Fitting an antibody Fv to a bacterial winged helix-turn-helix domain

This site posed a mixed chemical problem: aromatic and aliphatic side chains sat right beside acidic and basic ones, so a binder had to cover greasy surface while accommodating charges of both signs. The target was a bacterial winged helix-turn-helix domain-containing protein, and the binder was an antibody Fv.

Target sequence: MDLTYMEYELLRYFIEHQGRVWSREQLLAKVWGYDYFGGARTVDVHVRRLRAKLGGERASWITTVRSVGYRFG

Starting Fv: VH: QVQLQESGPGLVKPSETLSVTCTVSGGSITSLDNNWGWIRQPPGKGLEWIGSILLMNLAIYNPSLKSRVTISVDTSKNQFSLKLSSVTAADTAVYYCARIKHFPLGPPGSDSTLAIDHWGQGTLVTVSS VL: DIQMTQSPSTLSASVGDSVTITCRASQSINSLLAWYQQKPGKAPKLLIYKASNLYSGVPSRFSGSGSGTEFTLTISSLQPDDFATYYCQQVYSFRYTFGQGTKLEIK

Folding the sequences together gives this model.
């Protein structure tokens, strides 16, 4: 398994805030920064990559909250 | 001040398992601010990363070591350990444990990096009959 | 995996000289590169993180620059304490890789 730096930062943020539900816009701002010009789809791509790399039971630790965003735990 | 110290047998027979333990003092091994790693250096040669433990005891290993490596944590002793199985003479090296620190470079949610800011003293492990 | 190639492998210089060591990555690593100094029989020490940020306690004659695939470490006005081996490390991937090292020797 390998992680890129931004996948690591997203995972770190999720673990630091377990149980909290975050919108894609909130995660974009908190992990990539308020001045990041990329769209909220960046978060979806990184969550998908992170789930694939964690694999198995670990992938389920990141929960999609339909129409809202993501939660860890 | 964080300090790291390696310990373990300095001599291992071929085909057996090399084992080194890193004892961390002056900081908690479970902090989210730090990851923990193993690096080795054969005598007279360069540095080779062996593996790291991240965040939730998530281990990432050098693919060239092909599952011969296990890194484990003992939080009660503030230690992390390396096991390398099926050793040969090519595994003779100085083994370093390392703290991989998170360096924020601005406000939260902005620029950052990781780097090894503390290394253990290193312990030579020789693989020999 | 990301290969890191340092040049030159060995560099001879005199006290007072300025030297530049180059590190090349096989793919873009943005600026996620660290530099280390190692003296014989000792563990490496961190010099620079994220290509250009000087670690605490490192003399200001050390500087780093670069992004993408090309990075440099410059040591201005060499001191006797600076004769050592230098390694770059990428931290873009968590499968960390080091350059092969540059030995800086006294001329």
């Amino acid at each position: 398994m390998d992680l890129t730096y931004m996948e690591y930062e997203l995972l770190r943020y999720f673990i630091e805030h377990q149980g909290r539900v975050w919108s894609r816009e909130q995660l974009l701002a908190k992990v990539w920064g308020y001045d990041y010009f990329g769209g909220a789809r960046t978060v979806d791509v990184h969550v998908r990559r992170l789930r694939a790399k964690l694999g198995g039971e670990r992938a389920s630790w990141i929960t999609t909250v339909r129409s809202v965003g993501y939660r860890f735990g | 001040q964080v300090q790291l110290q390696e310990s373990g047998p300095g001599l291992v027979k071929p085909s057996e398992t090399l084992s080194v333990t890193c004892t961390v003092s002056g900081g908690s091994i479970t902090s989210l601010d730090n990851n923990w790693g193993w690096i080795r250096q054969p005598p007279g040669k360069g540095l080779e990363w062996i593996g790291s433990i991240l965040l939730m005891n998530l281990a990432i290993y050098n693919p060239s070591l092909k599952s011969r490596v296990t890194i484990s944590v003992d939080t009660s002793k503030n230690q992390f350990s390396l096991k390398l199985s099926s050793v040969t003479a090519a595994d003779t090296a100085v083994y370093y444990c390392a703290r991989i620190k998170h360096f924020p470079l601005g406000p939260p949610g902005s620029d950052s990096t990781l780097a090894i800011d503390h290394w253990g003293q290193g312990t030579l492990v020789t693989v020999s009959s | 995996d990301i290969q890191m190639t340092q040049s030159p492998s060995t560099l001879s210089a005199s006290v007072g000289d300025s030297v530049t060591i180059t590190c090349r990555a096989s793919q873009s690593i943005n600026s996620l590169l660290a530099w280390y100094q190692q003296k014989p029989g000792k563990a490496p020490k961190l010099l620079i993180y994220k290509a250009s940020n000087l670690y605490s306690g490192v003399p200001s004659r050390f500087s780093g620059s670069g992004s993408g695939t090309e990075f440099t470490l410059t040591i201005s006005s060499l001191q006797p304490d600076d004769f050592a081996t230098y390694y770059c490390q990428q931290v873009y991937s968590f499968r960390y890789t080091f350059g092969q090292g540059t030995k800086l020797e006294i001329k």

All structures and outcomes here were computed, and none was confirmed by experiment. Numbering runs sequentially along each chain, without an antibody scheme. Each trial edited the template, meaning the best design up to that point.

1. Carrying light-chain L32V+F94R, the binder was predicted to be far weaker than the template, and no reliable pose emerged. Light-chain Leu32 had rested on target Tyr5, while Phe94 in CDR-L3 had covered target Leu3, Thr4, Tyr5 and Tyr8. Shortening one hydrophobic side chain and putting a charge in place of the other plausibly undermined this patch. Both edits were dropped.

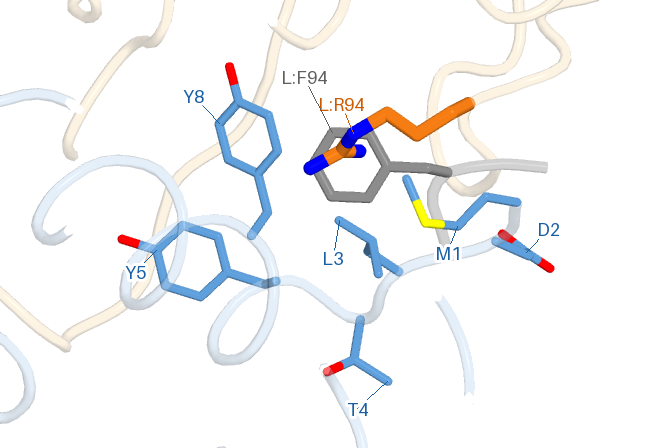
Light-chain F94R beside target Met1 through Tyr5 and Tyr8, with the old side chain gray, the new one orange and target residues blue. Throughout, dashed lines are the polar contacts of just the one model drawn; only those that persist from model to model count as bonds in the text.

2. Against the target, heavy-chain L58K+S112M made for a much worse predicted binder, with no dependable pose. Leu58 in CDR-H2 had lain against target Met1, Leu54 and Arg58, and Ser112 in CDR-H3 had hydrogen-bonded to target Tyr5 and Glu9. Lysine may have been repelled by the arginine, or methionine may have been too large. The template stayed.

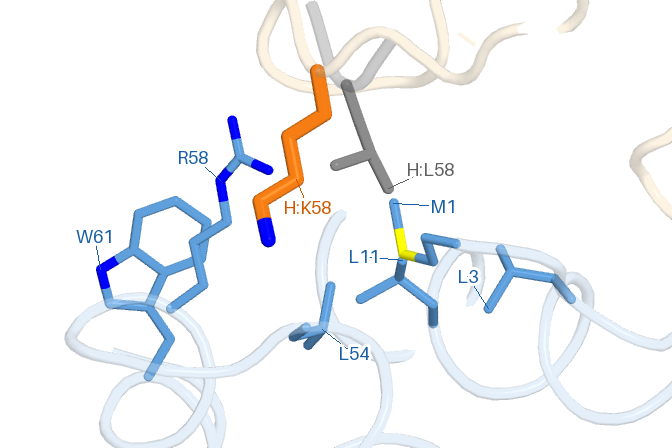
Heavy-chain L58K, laid onto the earlier design's pose, near target Met1, Leu54 and Arg58.

3. Introducing heavy-chain L32I+S112D lowered the predicted affinity. Ile32 in CDR-H1 still touched target Ile15 and Glu16, but met Arg12 without the earlier backbone hydrogen bond. Asp112 lost the serine's hydrogen bonds and put a negative charge beside target Glu9. Repulsion was a likely contributor, though neither edit was tested alone, and neither was kept.

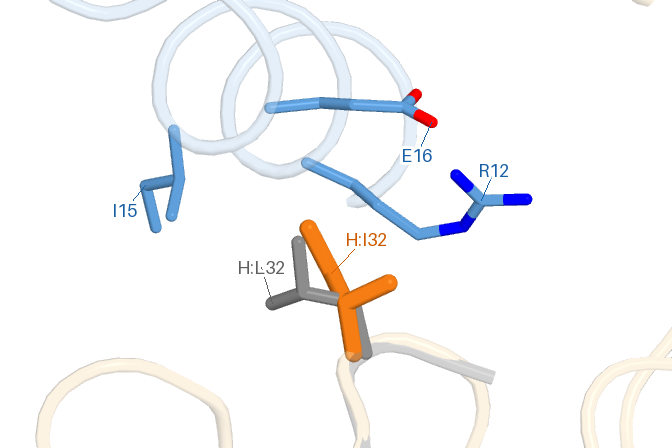
Heavy-chain L32I with target Arg12, Ile15 and Glu16.

4. Predicted affinity following heavy-chain M56I+I60K turned out far lower, and the complex could not be modelled with confidence. In CDR-H2, Met56 had contacted target Ile15, and Ile60 had contacted target Met1 and Leu3. A charged lysine probably suited those nonpolar neighbors poorly, although branching at position 56 could also have hurt. The pair was discarded.

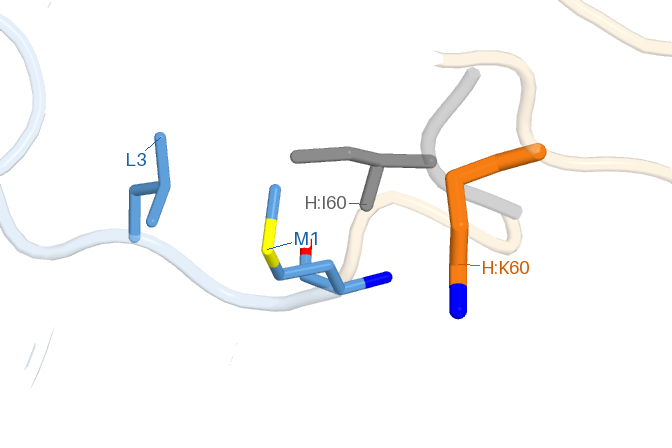
Heavy-chain I60K next to target Met1 and Leu3.

5. In comparison to the template, the binder carrying heavy-chain H102P+G109Q showed a large predicted loss of affinity and no trustworthy pose. In CDR-H3, His102 had hydrogen-bonded to target Glu9 and leaned on Arg12, while Gly109 had bonded backbone to backbone with target Lys30 and Gly33. Proline could not donate a hydrogen bond, and glutamine may have crowded the close backbone approach. Neither edit was retained.

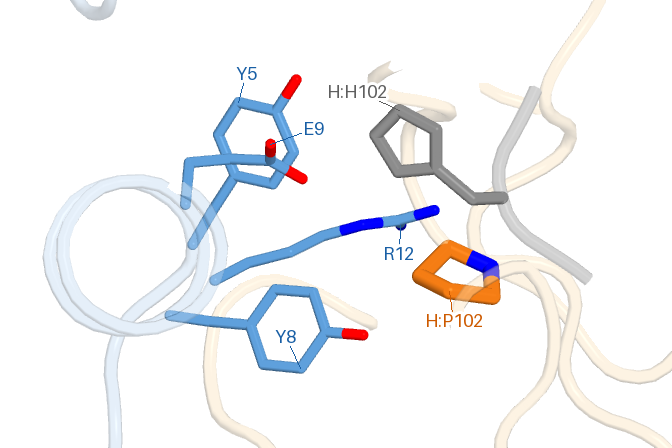
Heavy-chain H102P among target Tyr5, Tyr8, Glu9 and Arg12.

6. With heavy-chain G109A + light-chain S93R, the binder was predicted to be stronger. Ala109 added packing against target Glu9 and Val31, and its backbone now paired with target Lys30 and Val31. In CDR-L3, Arg93 turned the serine's hydrogen bond to target Asp2 into a salt bridge, despite lying near target Lys53. A few neighboring contacts were traded for others. Either edit could have supplied the gain, and both entered the template.

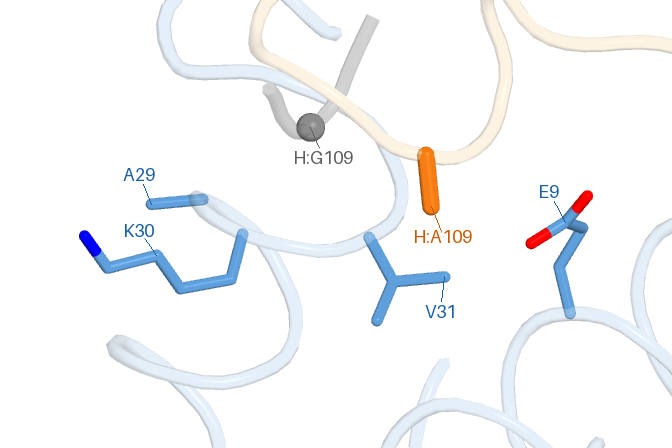
Heavy-chain G109A with target Glu9, Ala29, Lys30 and Val31.

7. Heavy-chain H102R made for a better predicted binder. Where histidine had offered a hydrogen bond to target Glu9, arginine formed a salt bridge and also packed against target Tyr8. The charge pair and extra reach apparently outweighed having target Arg12 close by. This edit was carried forward.

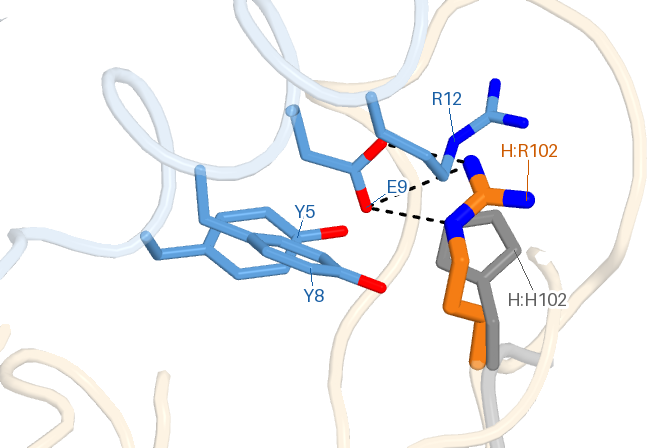
Heavy-chain H102R with target Tyr5, Tyr8, Glu9 and Arg12.

8. Introducing heavy-chain R102N reduced the modelled affinity. Asparagine hydrogen-bonded to target Tyr8 and Glu9, but gave up the salt bridge and the packing on Tyr8 and Arg12. Together with the histidine result, this suggested that the position preferred a long cation to a shorter hydrogen-bonding group. Arg102 stayed.

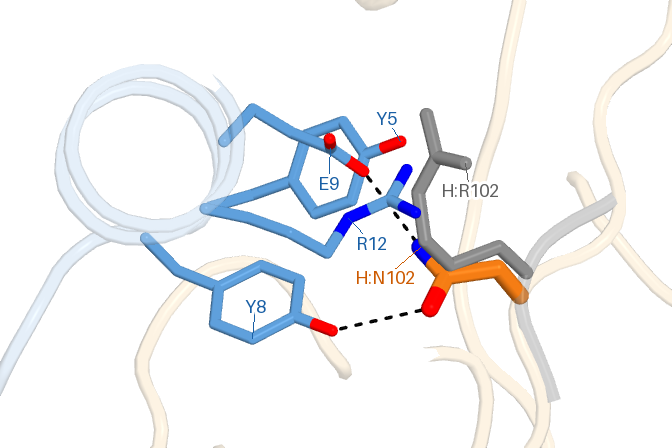
Heavy-chain R102N amid target Tyr5, Tyr8, Glu9 and Arg12.

9. Predicted affinity after heavy-chain I60F was about unchanged. Phenylalanine kept the isoleucine's contacts with target Met1 and Leu3 and also reached Asp2, while elsewhere heavy-chain Ala109 lost a backbone hydrogen bond to target Tyr5. Position 60 seemed to accept a larger hydrophobic group without profiting from it, so the template kept isoleucine.

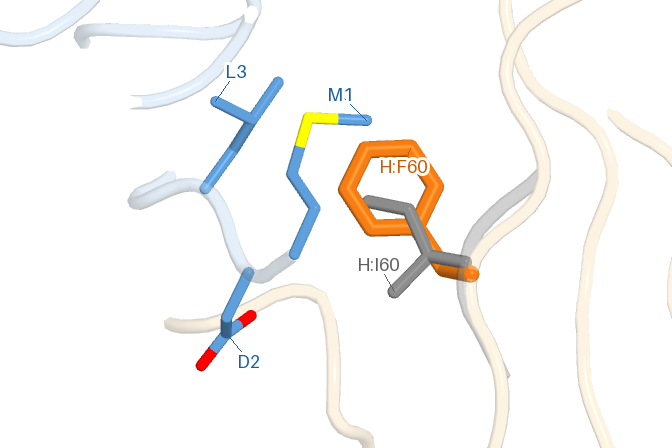
Heavy-chain I60F against target Met1, Asp2 and Leu3.

10. Relative to the template, heavy-chain N57Y + light-chain R93K brought a predicted loss of affinity. Tyr57 in CDR-H2 reached target Trp61, where asparagine had made no steady contact. Lys93 touched target Asp2 and Thr4, whereas Arg93 in this template's model had packed only on Thr4. These added contacts did not explain the decline, although CDR-H3 did lose contacts with target Trp32 and Tyr5. Both edits were dropped.

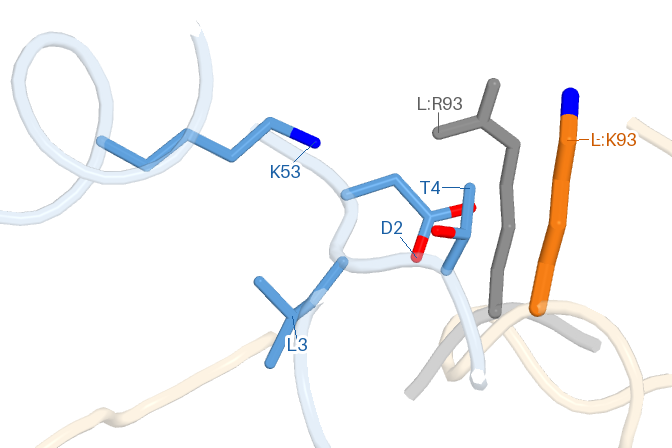
Light-chain R93K near target Asp2, Leu3, Thr4 and Lys53.

11. Carrying heavy-chain L55A+S112G, the binder was expected to be stronger than the template. Leu55 in CDR-H2 had touched target Tyr8, Leu11, Arg12 and Ile15, and alanine retained only Ile15. Gly112 preserved the backbone hydrogen bond to target Tyr5, which by then was the serine's only contact. Lost packing could not itself account for a gain, but trimming one or both side chains may have let the loops settle more comfortably against the helix. Both edits joined the template.

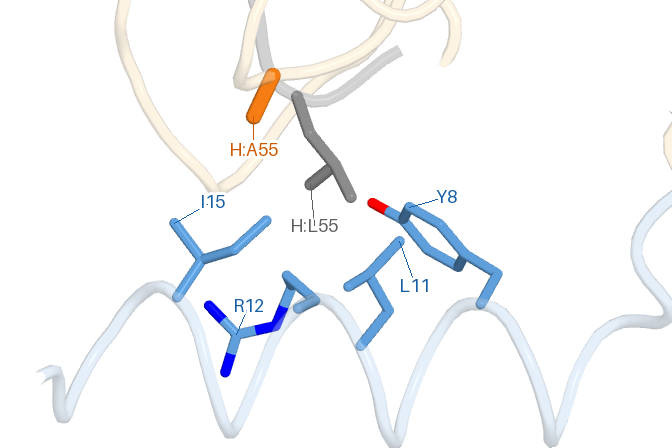
Heavy-chain L55A facing target Tyr8, Leu11, Arg12 and Ile15.

12. Against the target, heavy-chain S110A + light-chain Y92N left predicted binding much as it was. Ala110 in CDR-H3 lost a hydrogen bond to the target Trp32 backbone, yet still packed on Met6 and Trp32 and paired with the Val31 backbone. Asn92 in CDR-L3 gave up packing on target Thr4 but kept the backbone bond to Tyr5. The hydroxyl and the ring looked dispensable while those backbone bonds held. The template was left alone.

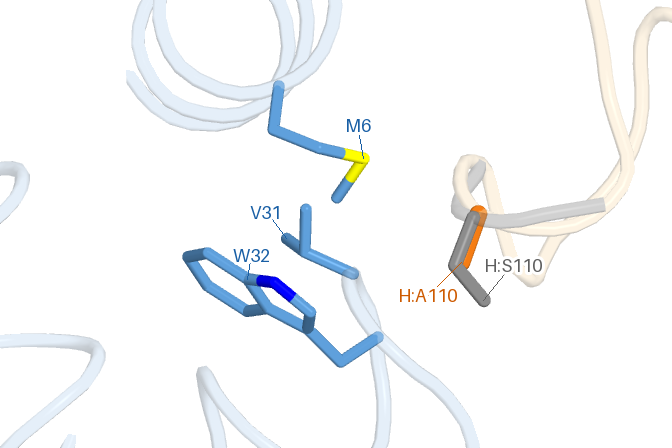
Heavy-chain S110A with target Met6, Val31 and Trp32.

13. Introducing heavy-chain A109G + light-chain F94L roughly maintained the predicted affinity. Gly109 lost packing on target Glu9 and Val31 but kept its backbone bonds to Tyr5 and Val31. Leu94 covered less than phenylalanine and lost a backbone bond to target Asp2, yet still touched Tyr8 and paired with the Leu3 backbone. Unless the edits offset each other, neither the methyl group nor the aromatic ring was essential here. Neither edit was adopted.

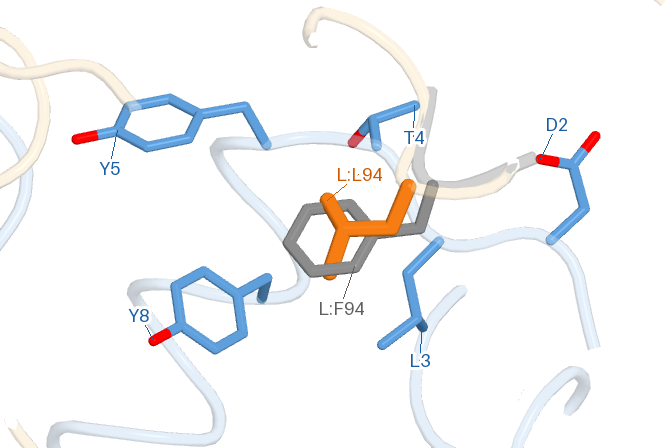
Light-chain F94L alongside target Asp2 through Tyr5 and Tyr8.

14. Computed affinity following heavy-chain G112F turned out far lower. The ring pressed against target Tyr5, Tyr8 and Glu9, and the glycine's backbone hydrogen bond to Tyr5 disappeared. CDR-H1 gained bonds to target Arg12, but CDR-H2 lost packing on target Phe72 and Met1. Bulk at position 112 probably shifted the whole fit, consistent with the earlier methionine variant. Glycine stayed.

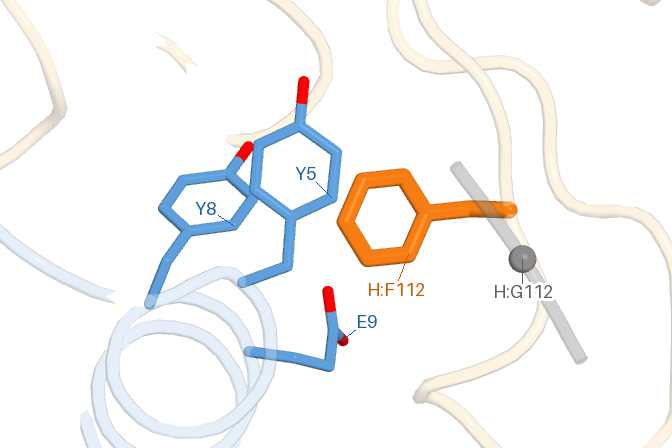
Heavy-chain G112F against target Tyr5, Tyr8 and Glu9.

15. Compared with the template, the binder carrying heavy-chain S110L+G112W showed a steep predicted loss of affinity and had no credible pose. Ser110 had nestled against target Met6, Val31 and Trp32, and Gly112 had bonded to Tyr5. Given the phenylalanine result, tryptophan was the likelier culprit, though leucine may have added crowding. Both edits were discarded.

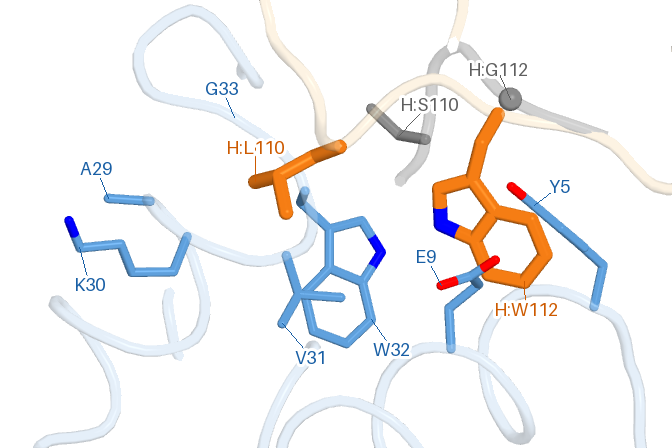
Heavy-chain S110L+G112W, laid onto the earlier design's pose, near target Tyr5, Glu9 and Ala29 through Gly33.

The best design overall came from trial 11, and carried heavy-chain L55A+H102R+G109A+S112G with light-chain S93R. It was predicted to bind far better than the starting Fv, with a confidently modelled interface.

Final Fv: VH: QVQLQESGPGLVKPSETLSVTCTVSGGSITSLDNNWGWIRQPPGKGLEWIGSILAMNLAIYNPSLKSRVTISVDTSKNQFSLKLSSVTAADTAVYYCARIKRFPLGPPASDGTLAIDHWGQGTLVTVSS VL: DIQMTQSPSTLSASVGDSVTITCRASQSINSLLAWYQQKPGKAPKLLIYKASNLYSGVPSRFSGSGSGTEFTLTISSLQPDDFATYYCQQVYRFRYTFGQGTKLEIK

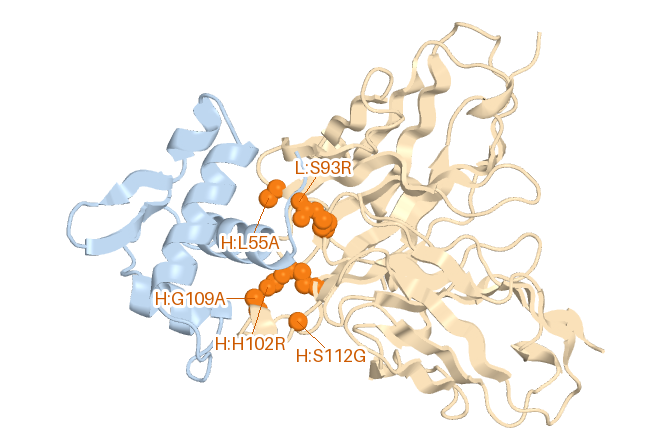
The whole final complex, with the target pale blue, the binder pale orange and side chains that differ from the start as orange spheres.

The predictions favored a close fit by CDR-H3 around target Tyr5, Tyr8 and Glu9. The clearest preferences, each supported by a single edit, were arginine at heavy-chain 102 to pair with Glu9 and no bulky ring at heavy-chain 112, where the best design had glycine. Small residues at heavy-chain 109 and 110 suited the backbone pairing with target Val31. Alanine at heavy-chain 55 and arginine at light-chain 93, near target Asp2, were favored only as members of pairs.

Around that center, the favored designs kept hydrophobic side chains at heavy-chain 32 and 56 for target Ile15, at heavy-chain 58 and 60 for Met1, at light-chain 32 for Tyr5, and at heavy-chain 114 and light-chain 94 for Tyr8, with CDR-L3 bonding to the target's N-terminal backbone. On evidence from paired edits, the predictions argued against positive charges at heavy-chain 58 and 60 or light-chain 94, an acid beside target Glu9, and proline at heavy-chain 102 or a long side chain at heavy-chain 109.